The starting design is a 69-residue minibinder of three helices, modelled against putative lipocalin-5 1 from ticks of the subfamily Rhipicephalinae.

Target sequence: MSAVNGLRFLTFLQLCFLPALAQTSTEKNDVKTENTDAFEILASIPYAEAIKDTNTNSLFKCLTARRIVFDPISPSATYEWSLNAGDGQPRKHATFYFTPGATLDTATVVINSNDSTTQTAGYPYTDYTTCGIMTLDFEGHHCTLWVKNATLSVPEECHRQFTKICGEGVSLYDKSACRQLMA

Starting binder sequence: MTREERKLLYIREYKRLVALWREALAANGYRLGYEPRTDELGYQILLVFASYQREFGATVEETEAVLEA

Predicted complex (target, then binder):
């Protein structure tokens, strides 16, 4: 560490700036931008529950995603989706490997690593604290509203953005049906 | 503060966080699964990366070239 480098002094001044950006959820009103950051979203969500989707396949009822690998340097993230296998059956799992996409608001996705075809995940909206909307092709097209915890009140803005971006969609989450599956 | 001085601030903060993350990762047995401290440090790394992109209008590749040099 060099004592002659003014970066330590300037870094101290910028720490107030940078840490404030890291804590965007409570005091800082996000200025709405047209671009989200896909990896900022993925990094903020170790676990999510899908509550609405345009895809009506019952496979996606009570859908959850858990980040099982996170490498902030590459960067990359791996999620395991838990899928509905039908009444009385153990849930099915699929593995989603995320790397940066062609644009800031997209990610490249490899699904179950046995498919050489890549997919693109889009992130048209998030509030970075409660919810996010993702687009992706997997067993049909998805426009999905993800939340960190479906048992909590979901802000009305999240639902409004879903309708604006995706249309009406269908509900994936029903507390009485999903609690036993999501345990 | 000049643009060049801001870039150096980002580089220093990025490298500081990566070093902390590597120490936390080692303490966790080099496991990349969810663990609260490595997860929080990883999130902070991504926030620095994203903040650079927004401030400088940089692509992912341009940002990597600066921060990971």
């Amino acid at each position: 560490m060099s004592a002659v480098n003014g970066l330590r002094f300037l870094t101290f001044l910028q720490l107030c700036f940078l840490p404030a950006l890291a804590q965007t959820s409570t005091e800082k009103n996000d200025v709405k931008t047209e671009n989200t950051d896909a990896f900022e979203i993925l990094a903020s969500i170790p676990y999510a529950e899908a509550i609405k989707d345009t895809n009506t396949n019952s496979l996606f009822k009570c859908l959850t995603a858990r980040r099982i690998v996170f490498d902030p340097i590459s960067p990359s993230a791996t999620y395991e989706w838990s899928l509905n296998a039908g009444d009385g059956q153990p849930r099915k799992h699929a593995t989603f490997y995320f790397t940066p996409g062609a644009t800031l608001d997209t990610a490249t996705v490899v699904i179950n690593s046995n498919d050489s075809t890549t997919q693109t995940a889009g992130y048209p909206y998030t509030d970075y604290t409660t919810c996010g909307i993702m687009t992706l092709d997997f067993e049909g097209h998805h426009c999905t509203l993800w939340v960190k915890n479906a048992t909590l009140s979901v802000p009305e803005e999240c639902h409004r953005q879903f309708t604006k971006i995706c249309g009406e969609g269908v509900s994936l989450y029903d507390k009485s049906a999903c609690r036993q599956l999501m345990a | 503060m000049t643009r060049e001085e801001r870039k150096l601030l980002y580089i220093r903060e990025y490298k500081r966080l990566v070093a902390l993350w590597r120490e936390a990762l080692a303490a966790n047995g080099y496991r990349l699964g969810y663990e609260p401290r490595t997860d929080e440090l990883g999130y902070q790394i991504l926030l620095v990366f994203a903040s650079y992109q927004r401030e400088f209008g940089a692509t992912v590749e341009e940002t990597e070239a600066v921060l990971e040099a």

The binder's second helix supplies most of the interface. Its Leu46 sits among target Phe39, Ala43, Phe70, Pro72 and Pro75, while its Asp39 and Arg54 form salt bridges with target Arg67 and Glu40, respectively. From the first helix, Val18 and Trp21 cover target Ile73, and in the connecting loop Leu32 makes a backbone hydrogen bond with target Phe70.

All structures and effects on binding described here are computed predictions, not laboratory measurements. Each step is compared with the reference, meaning the best design up to that point.

## Step 1: R12A

Arg12, on the binder's first helix, has no steady contact with the target. Shortening it to alanine leaves the score essentially unchanged. Ala12 makes no lasting contact either, although the pose shifts and binder Val60 meets target Pro100. The long charged side chain appears dispensable, and the starting design remains the reference.

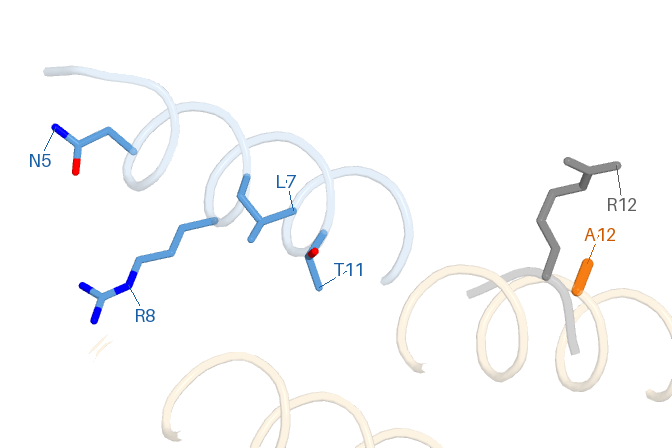
R12A near target Leu7, Arg8 and Thr11, with the old side chain in gray, the new one in orange and target residues in blue. The close-ups each come from a single predicted structure, whose polar contacts are dashed; the text goes by what most predictions agree on, which may be fewer bonds.

## Step 2: R37D

This mutation reverses the charge of binder Arg37, a second-helix residue with no stable partner on the target. It is predicted to impair binding severely. The binder can no longer be placed with confidence, and because the arginine had no contact to lose, the contacts do not explain why. Arg37 stays.

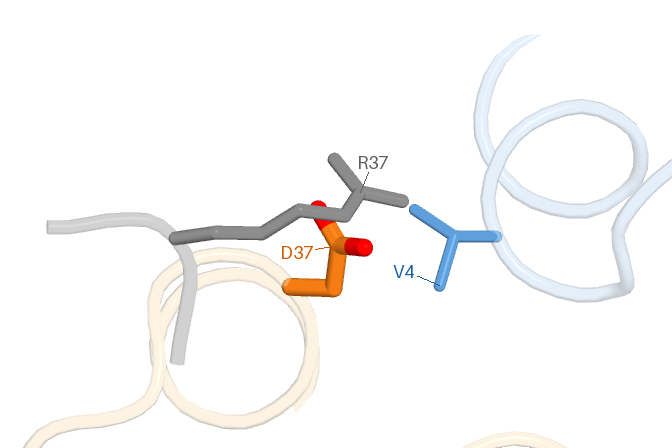
R37D shown with target Val4.

## Step 3: A50M

Binder Ala50, further along the second helix, only grazes target Asp37 and Glu40. With methionine in its place, the modelled interface improves.

Met50 packs against target Asp37 and Phe39. As the pose adjusts, binder Tyr43 gains packing and a hydrogen bond with target Glu40, and binder Phe49 reaches target Pro75, though binder Arg54 loses its salt bridge. The longer side chain probably fills space that alanine leaves empty. A50M enters the reference.

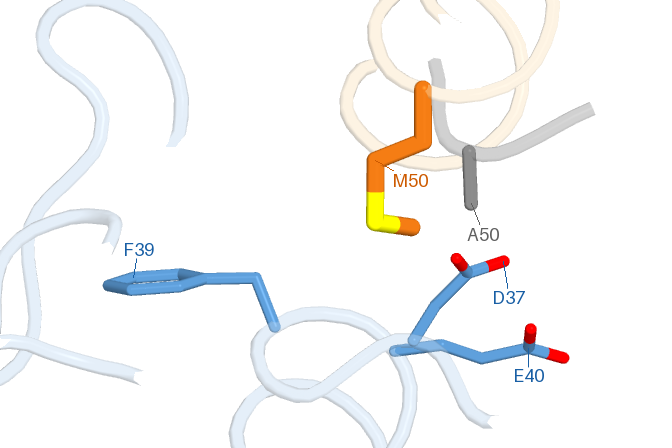
A50M beside target Asp37, Phe39 and Glu40.

## Step 4: L9R+D39E

Binder Leu9, in the first helix, has no steady target contact, whereas binder Asp39 pairs with target Arg67. Changing them to arginine and glutamate is computed to be strongly unfavorable, and no reliable pose emerges. A charge at position 9 might disturb the binder's own packing, or the longer acid might fit poorly, but this variant cannot separate the two. Neither mutation is kept.

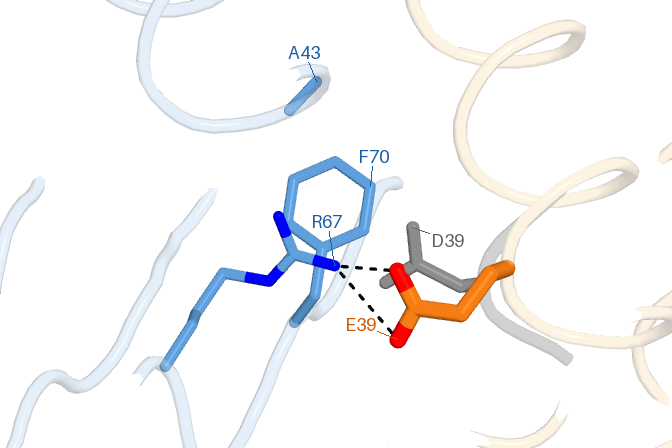
D39E with target Ala43, Arg67 and Phe70.

## Step 5: M50R

Binder Met50, which rests against target Asp37 and Phe39, now becomes arginine. The variant is superior by the score.

Arg50 still packs against target Asp37, but also forms a salt bridge with it and a hydrogen bond to the backbone of target Leu104. In the shifted pose, binder Gly33 gains a backbone hydrogen bond with target Ile68, while binder Tyr43 and Ile45 let go of target Glu40 and Ile73, respectively. Arginine likely suits the site because it combines reach with a charge complementary to the aspartate. The reference now carries Arg50.

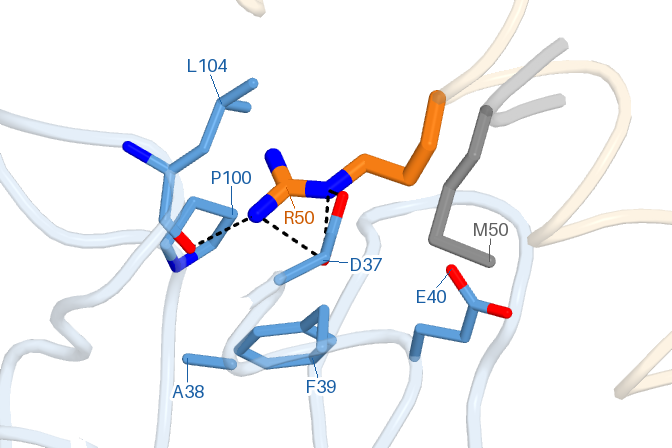
M50R among target Asp37, Phe39, Glu40 and Leu104.

## Step 6: D39K+R50E

Two binder charges are reversed together: Asp39, the partner of target Arg67, and Arg50, the partner of target Asp37 and the Leu104 backbone. The modelled interface deteriorates sharply, leaving no trustworthy pose to inspect. In the earlier arrangement, each new side chain would face a charge of its own sign. Repulsion is therefore a plausible cause, though the share of each mutation is unknown. The reference is unchanged.

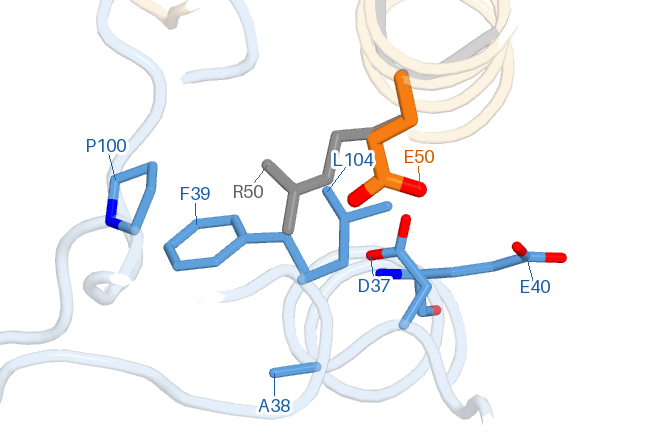
R50E laid onto the earlier design's pose, near target Asp37, Glu40 and Leu104.

## Step 7: E64R+E68Q

On the binder's third helix, Glu64 lightly brushes target Ile73, Ser74 and Pro75, and Glu68 just reaches Ile73. Replacing them with arginine and glutamine is predicted to improve binding.

The pose shifts, with Arg64 hydrogen bonding to the backbone of target Ser74 and Gln68 to that of target Ile73. Unlike glutamate, both side chains can donate hydrogen bonds to backbone carbonyls, which may explain their fit to this loop. Neither can be credited alone, and both join the reference.

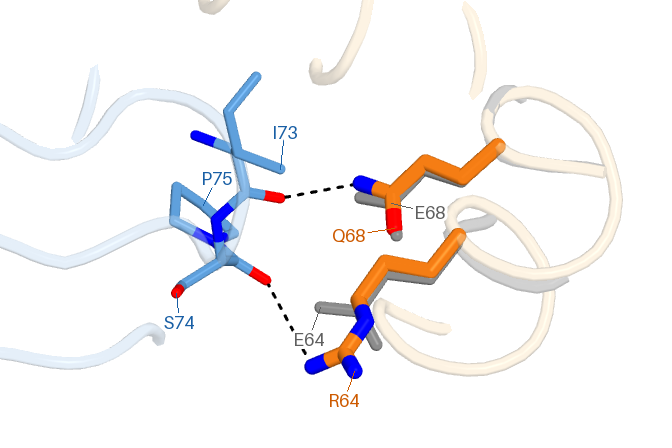
E64R+E68Q alongside target Ile73, Ser74 and Pro75.

## Step 8: L9A+G42F

Binder Leu9, which lacks a target contact, becomes alanine, while Gly42, a second-helix residue skimming target Phe70 and Pro72, becomes phenylalanine. The pair is far inferior by the score and yields no dependable pose. An aromatic ring may find no room where the helix passes so close to the target, but removing the leucine could also loosen the binder's fold. Both mutations are discarded.

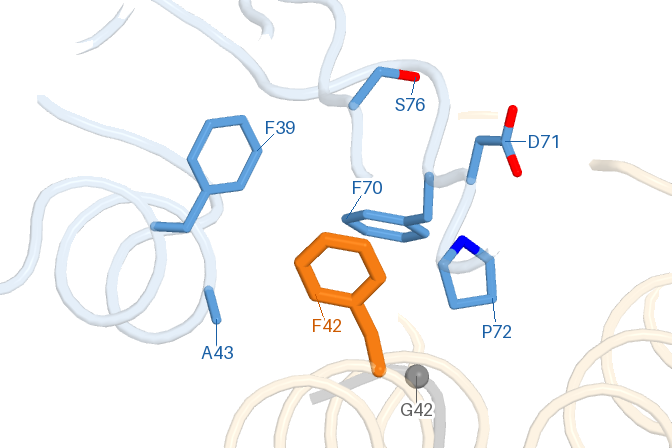
G42F with target Phe39, Ala43, Phe70 and Pro72.

## Step 9: L8E+E40A

Neither Leu8 on the binder's first helix nor Glu40 on its second touches the target consistently. Changing them to glutamate and alanine is computed to be neutral. In the shifted pose, Glu8 has no partner and Ala40 makes only glancing contact with target Leu7, so little seems to be gained or lost. The reference stands.

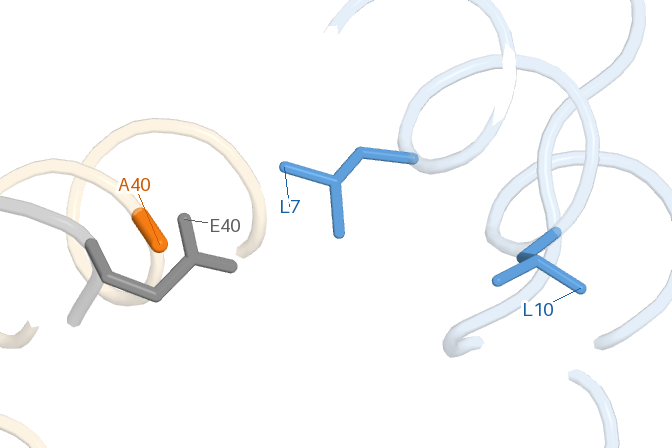
E40A near target Leu7 and Leu10.

## Step 10: Q68I

Binder Gln68 hydrogen bonds to the backbone of target Ile73. With isoleucine here, predicted binding stays about the same. Ile68 packs against Ile73 instead, and as the pose moves, binder Arg64 picks up a hydrogen bond to that residue's backbone and packs against target Ser74. These contacts may compensate for the lost bond. Gln68 is retained.

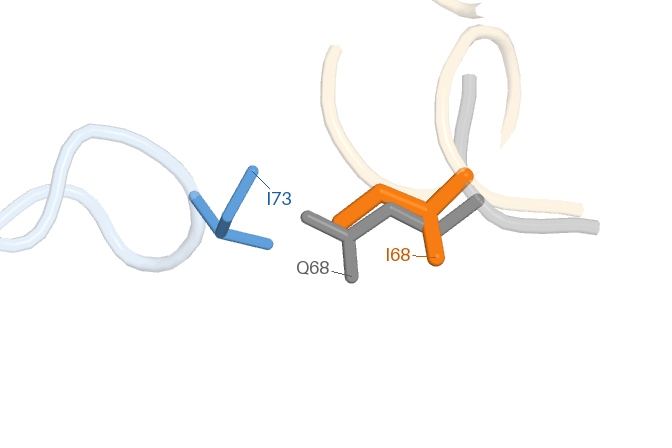
Q68I next to target Ile73.

## Step 11: L46A

In the reference, binder Leu46 lies against target Phe39, Ala43, Phe70 and Pro75. Cutting it back to alanine makes no appreciable difference to the score.

Ala46 keeps only the two phenylalanines as partners. However, the binder resettles so that its Arg50 packs against target Phe39 and Glu40, and its Arg54 regains the salt bridge to that glutamate. Gains along the helix seem to offset the lost hydrophobic packing. The reference keeps leucine.

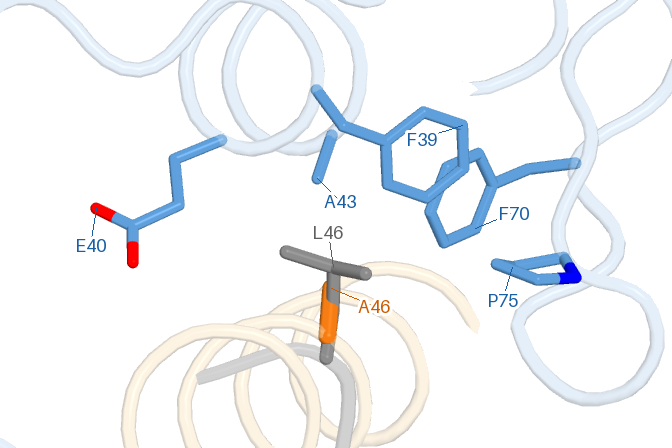
L46A among target Phe39, Ala43, Phe70 and Pro75.

## Step 12: L32Y

Leu32, in the binder's loop, has only marginal contact with target Ile68 and Val69 in the reference. Tyrosine leaves the modelled interface neither better nor worse. The pose shifts and Tyr32 packs against Val69, but extra bulk beside this target strand apparently adds little. The mutation is not carried forward.

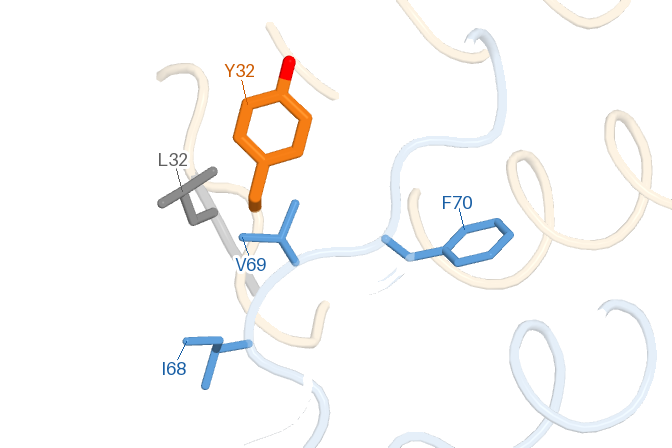
L32Y beside target Ile68, Val69 and Phe70.

## Step 13: E13W

Binder Glu13, on the first helix, touches target Leu18 in the starting design but has no steady partner in the reference. Its replacement by tryptophan is computed to have little effect. Trp13 rests against target Gln14 in an adjusted pose, a contact perhaps too peripheral to matter. Glu13 stays.

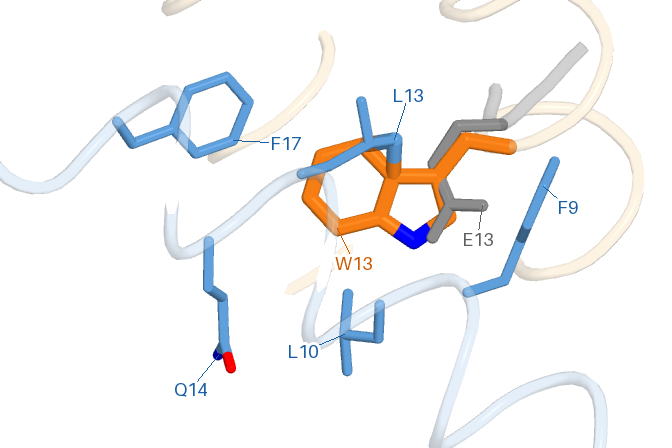
E13W with target Leu10, Leu13, Gln14 and Phe17.

## Step 14: R50Y

Tyrosine replaces binder Arg50, which forms a salt bridge with target Asp37 and a hydrogen bond to the backbone of target Leu104. The mutation is predicted to impair binding.

Tyr50 packs against target Asp37, Phe39 and Leu104 but makes neither polar interaction. Elsewhere, binder Leu32 recovers its backbone bond to target Phe70, binder Ile45 returns to target Ile73, and binder Leu46 exchanges target Ala43 for Pro72. These contacts apparently cannot make up for arginine's charge and hydrogen bonding, and Arg50 remains.

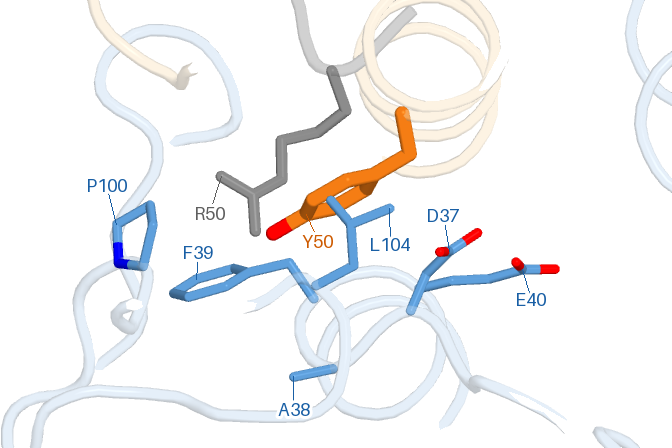
R50Y among target Asp37, Phe39, Glu40 and Leu104.

## Step 15: R16T+D39E

Binder Arg16, a first-helix residue without a steady contact, becomes threonine, and binder Asp39, paired with target Arg67, becomes glutamate. The variant is about level with the reference by the score and is not adopted.

Thr16 has no partner, while Glu39 preserves the salt bridge despite a shift in pose. Either acid thus seems acceptable. This points toward L9R as the source of the loss in step 4, although the surrounding sequence differs between the two steps.

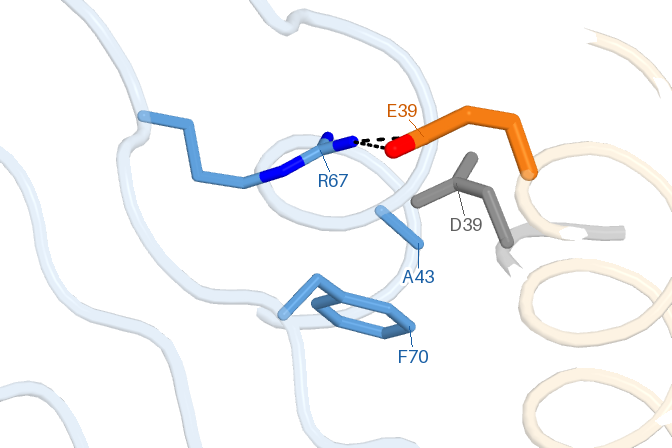
D39E near target Ala43, Arg67 and Phe70.

## Step 16: Q68V

Valine takes the place of binder Gln68 and its hydrogen bond to the backbone of target Ile73. Predicted binding is much as before. Val68 packs against Ile73, and binder Arg64 again takes over the backbone bond and leans on target Ser74, while the shift costs binder Arg50 its bond to target Leu104. As in step 10, nonpolar packing appears to be an even trade here. The reference keeps glutamine.

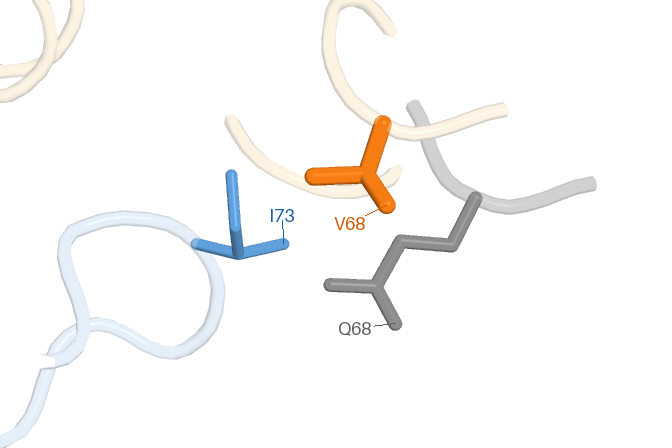
Q68V next to target Ile73.

## Step 17: R31D+L46I

Binder Arg31, a loop residue with no stable target contact, becomes aspartate. Binder Leu46, set against target Phe39, Ala43, Phe70 and Pro75, becomes isoleucine. Together they are computed to be favorable, and the variant becomes the reference.

Ile46 keeps the leucine's partners and adds target Glu40 and Pro72, while Asp31 has no steady contact. In the shifted pose, binder Leu32 regains its backbone bond to target Phe70, binder Asp39 adds a salt bridge to target Arg8, and binder Glu40 packs against target Leu7. Isoleucine branches closer to the backbone and may fit this patch more snugly, but the loop's charge reversal could also contribute.

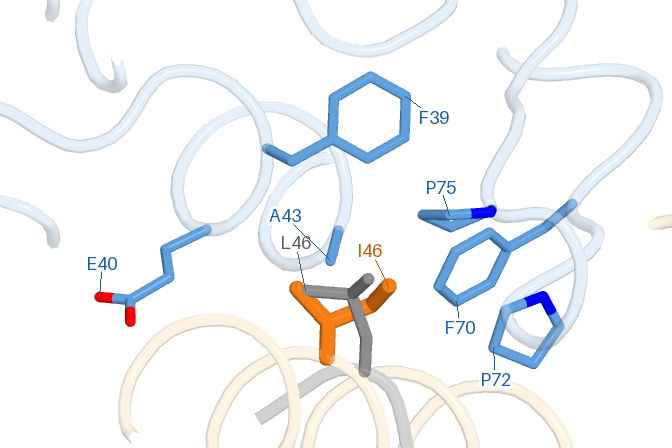
L46I among target Phe39, Glu40, Ala43, Phe70, Pro72 and Pro75.

## The resulting design

The best design of the series carries R31D+L46I+A50R+E64R+E68Q relative to the start. It is far superior to the starting design by the score, and its interface is predicted with confidence.

Final binder sequence: MTREERKLLYIREYKRLVALWREALAANGYDLGYEPRTDELGYQIILVFRSYQREFGATVEETRAVLQA

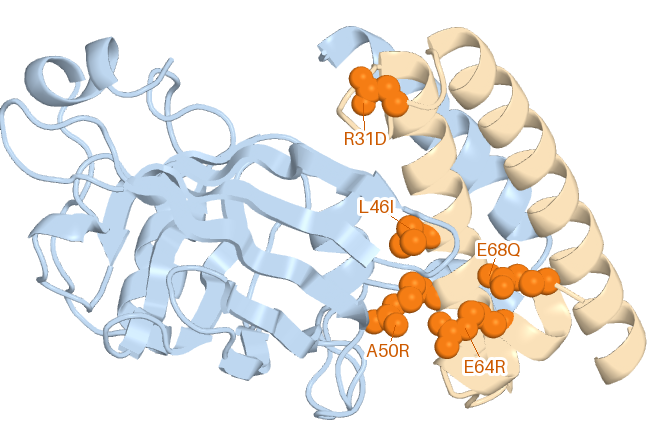
The final complex, with the target in pale blue, the binder in pale orange and side chains that differ from the start as orange spheres.

## What this target wants from a binder

The predictions favor a helix laid across the hydrophobic patch of target Phe39, Ala43, Phe70, Pro72 and Pro75. In the best design, binder Ile46 occupies this patch, although alanine does about as well as leucine there. Complementary charges flank it. Binder position 50 favors arginine, facing target Asp37, over methionine, tyrosine or alanine, and binder Arg54 pairs with the same acidic region. Binder position 39 accepts either acid opposite target Arg67.

Along the target loop at Ile73 and Ser74, binder Arg64 and Gln68 together are preferred to glutamates, and with Arg64 present, isoleucine or valine serves about equally at position 68. Binder Val18 and Trp21 give this loop nonpolar cover, while the backbone of binder Leu32 pairs with the neighboring target strand. Larger aromatic residues at binder positions 13 and 32 bring no predicted gain.

The predictions argue against aspartate at binder position 37 and against reversing the charges at 39 and 50 together. They also favor leaving binder Leu9 and Gly42 in place, though the evidence for those two comes only from paired mutations.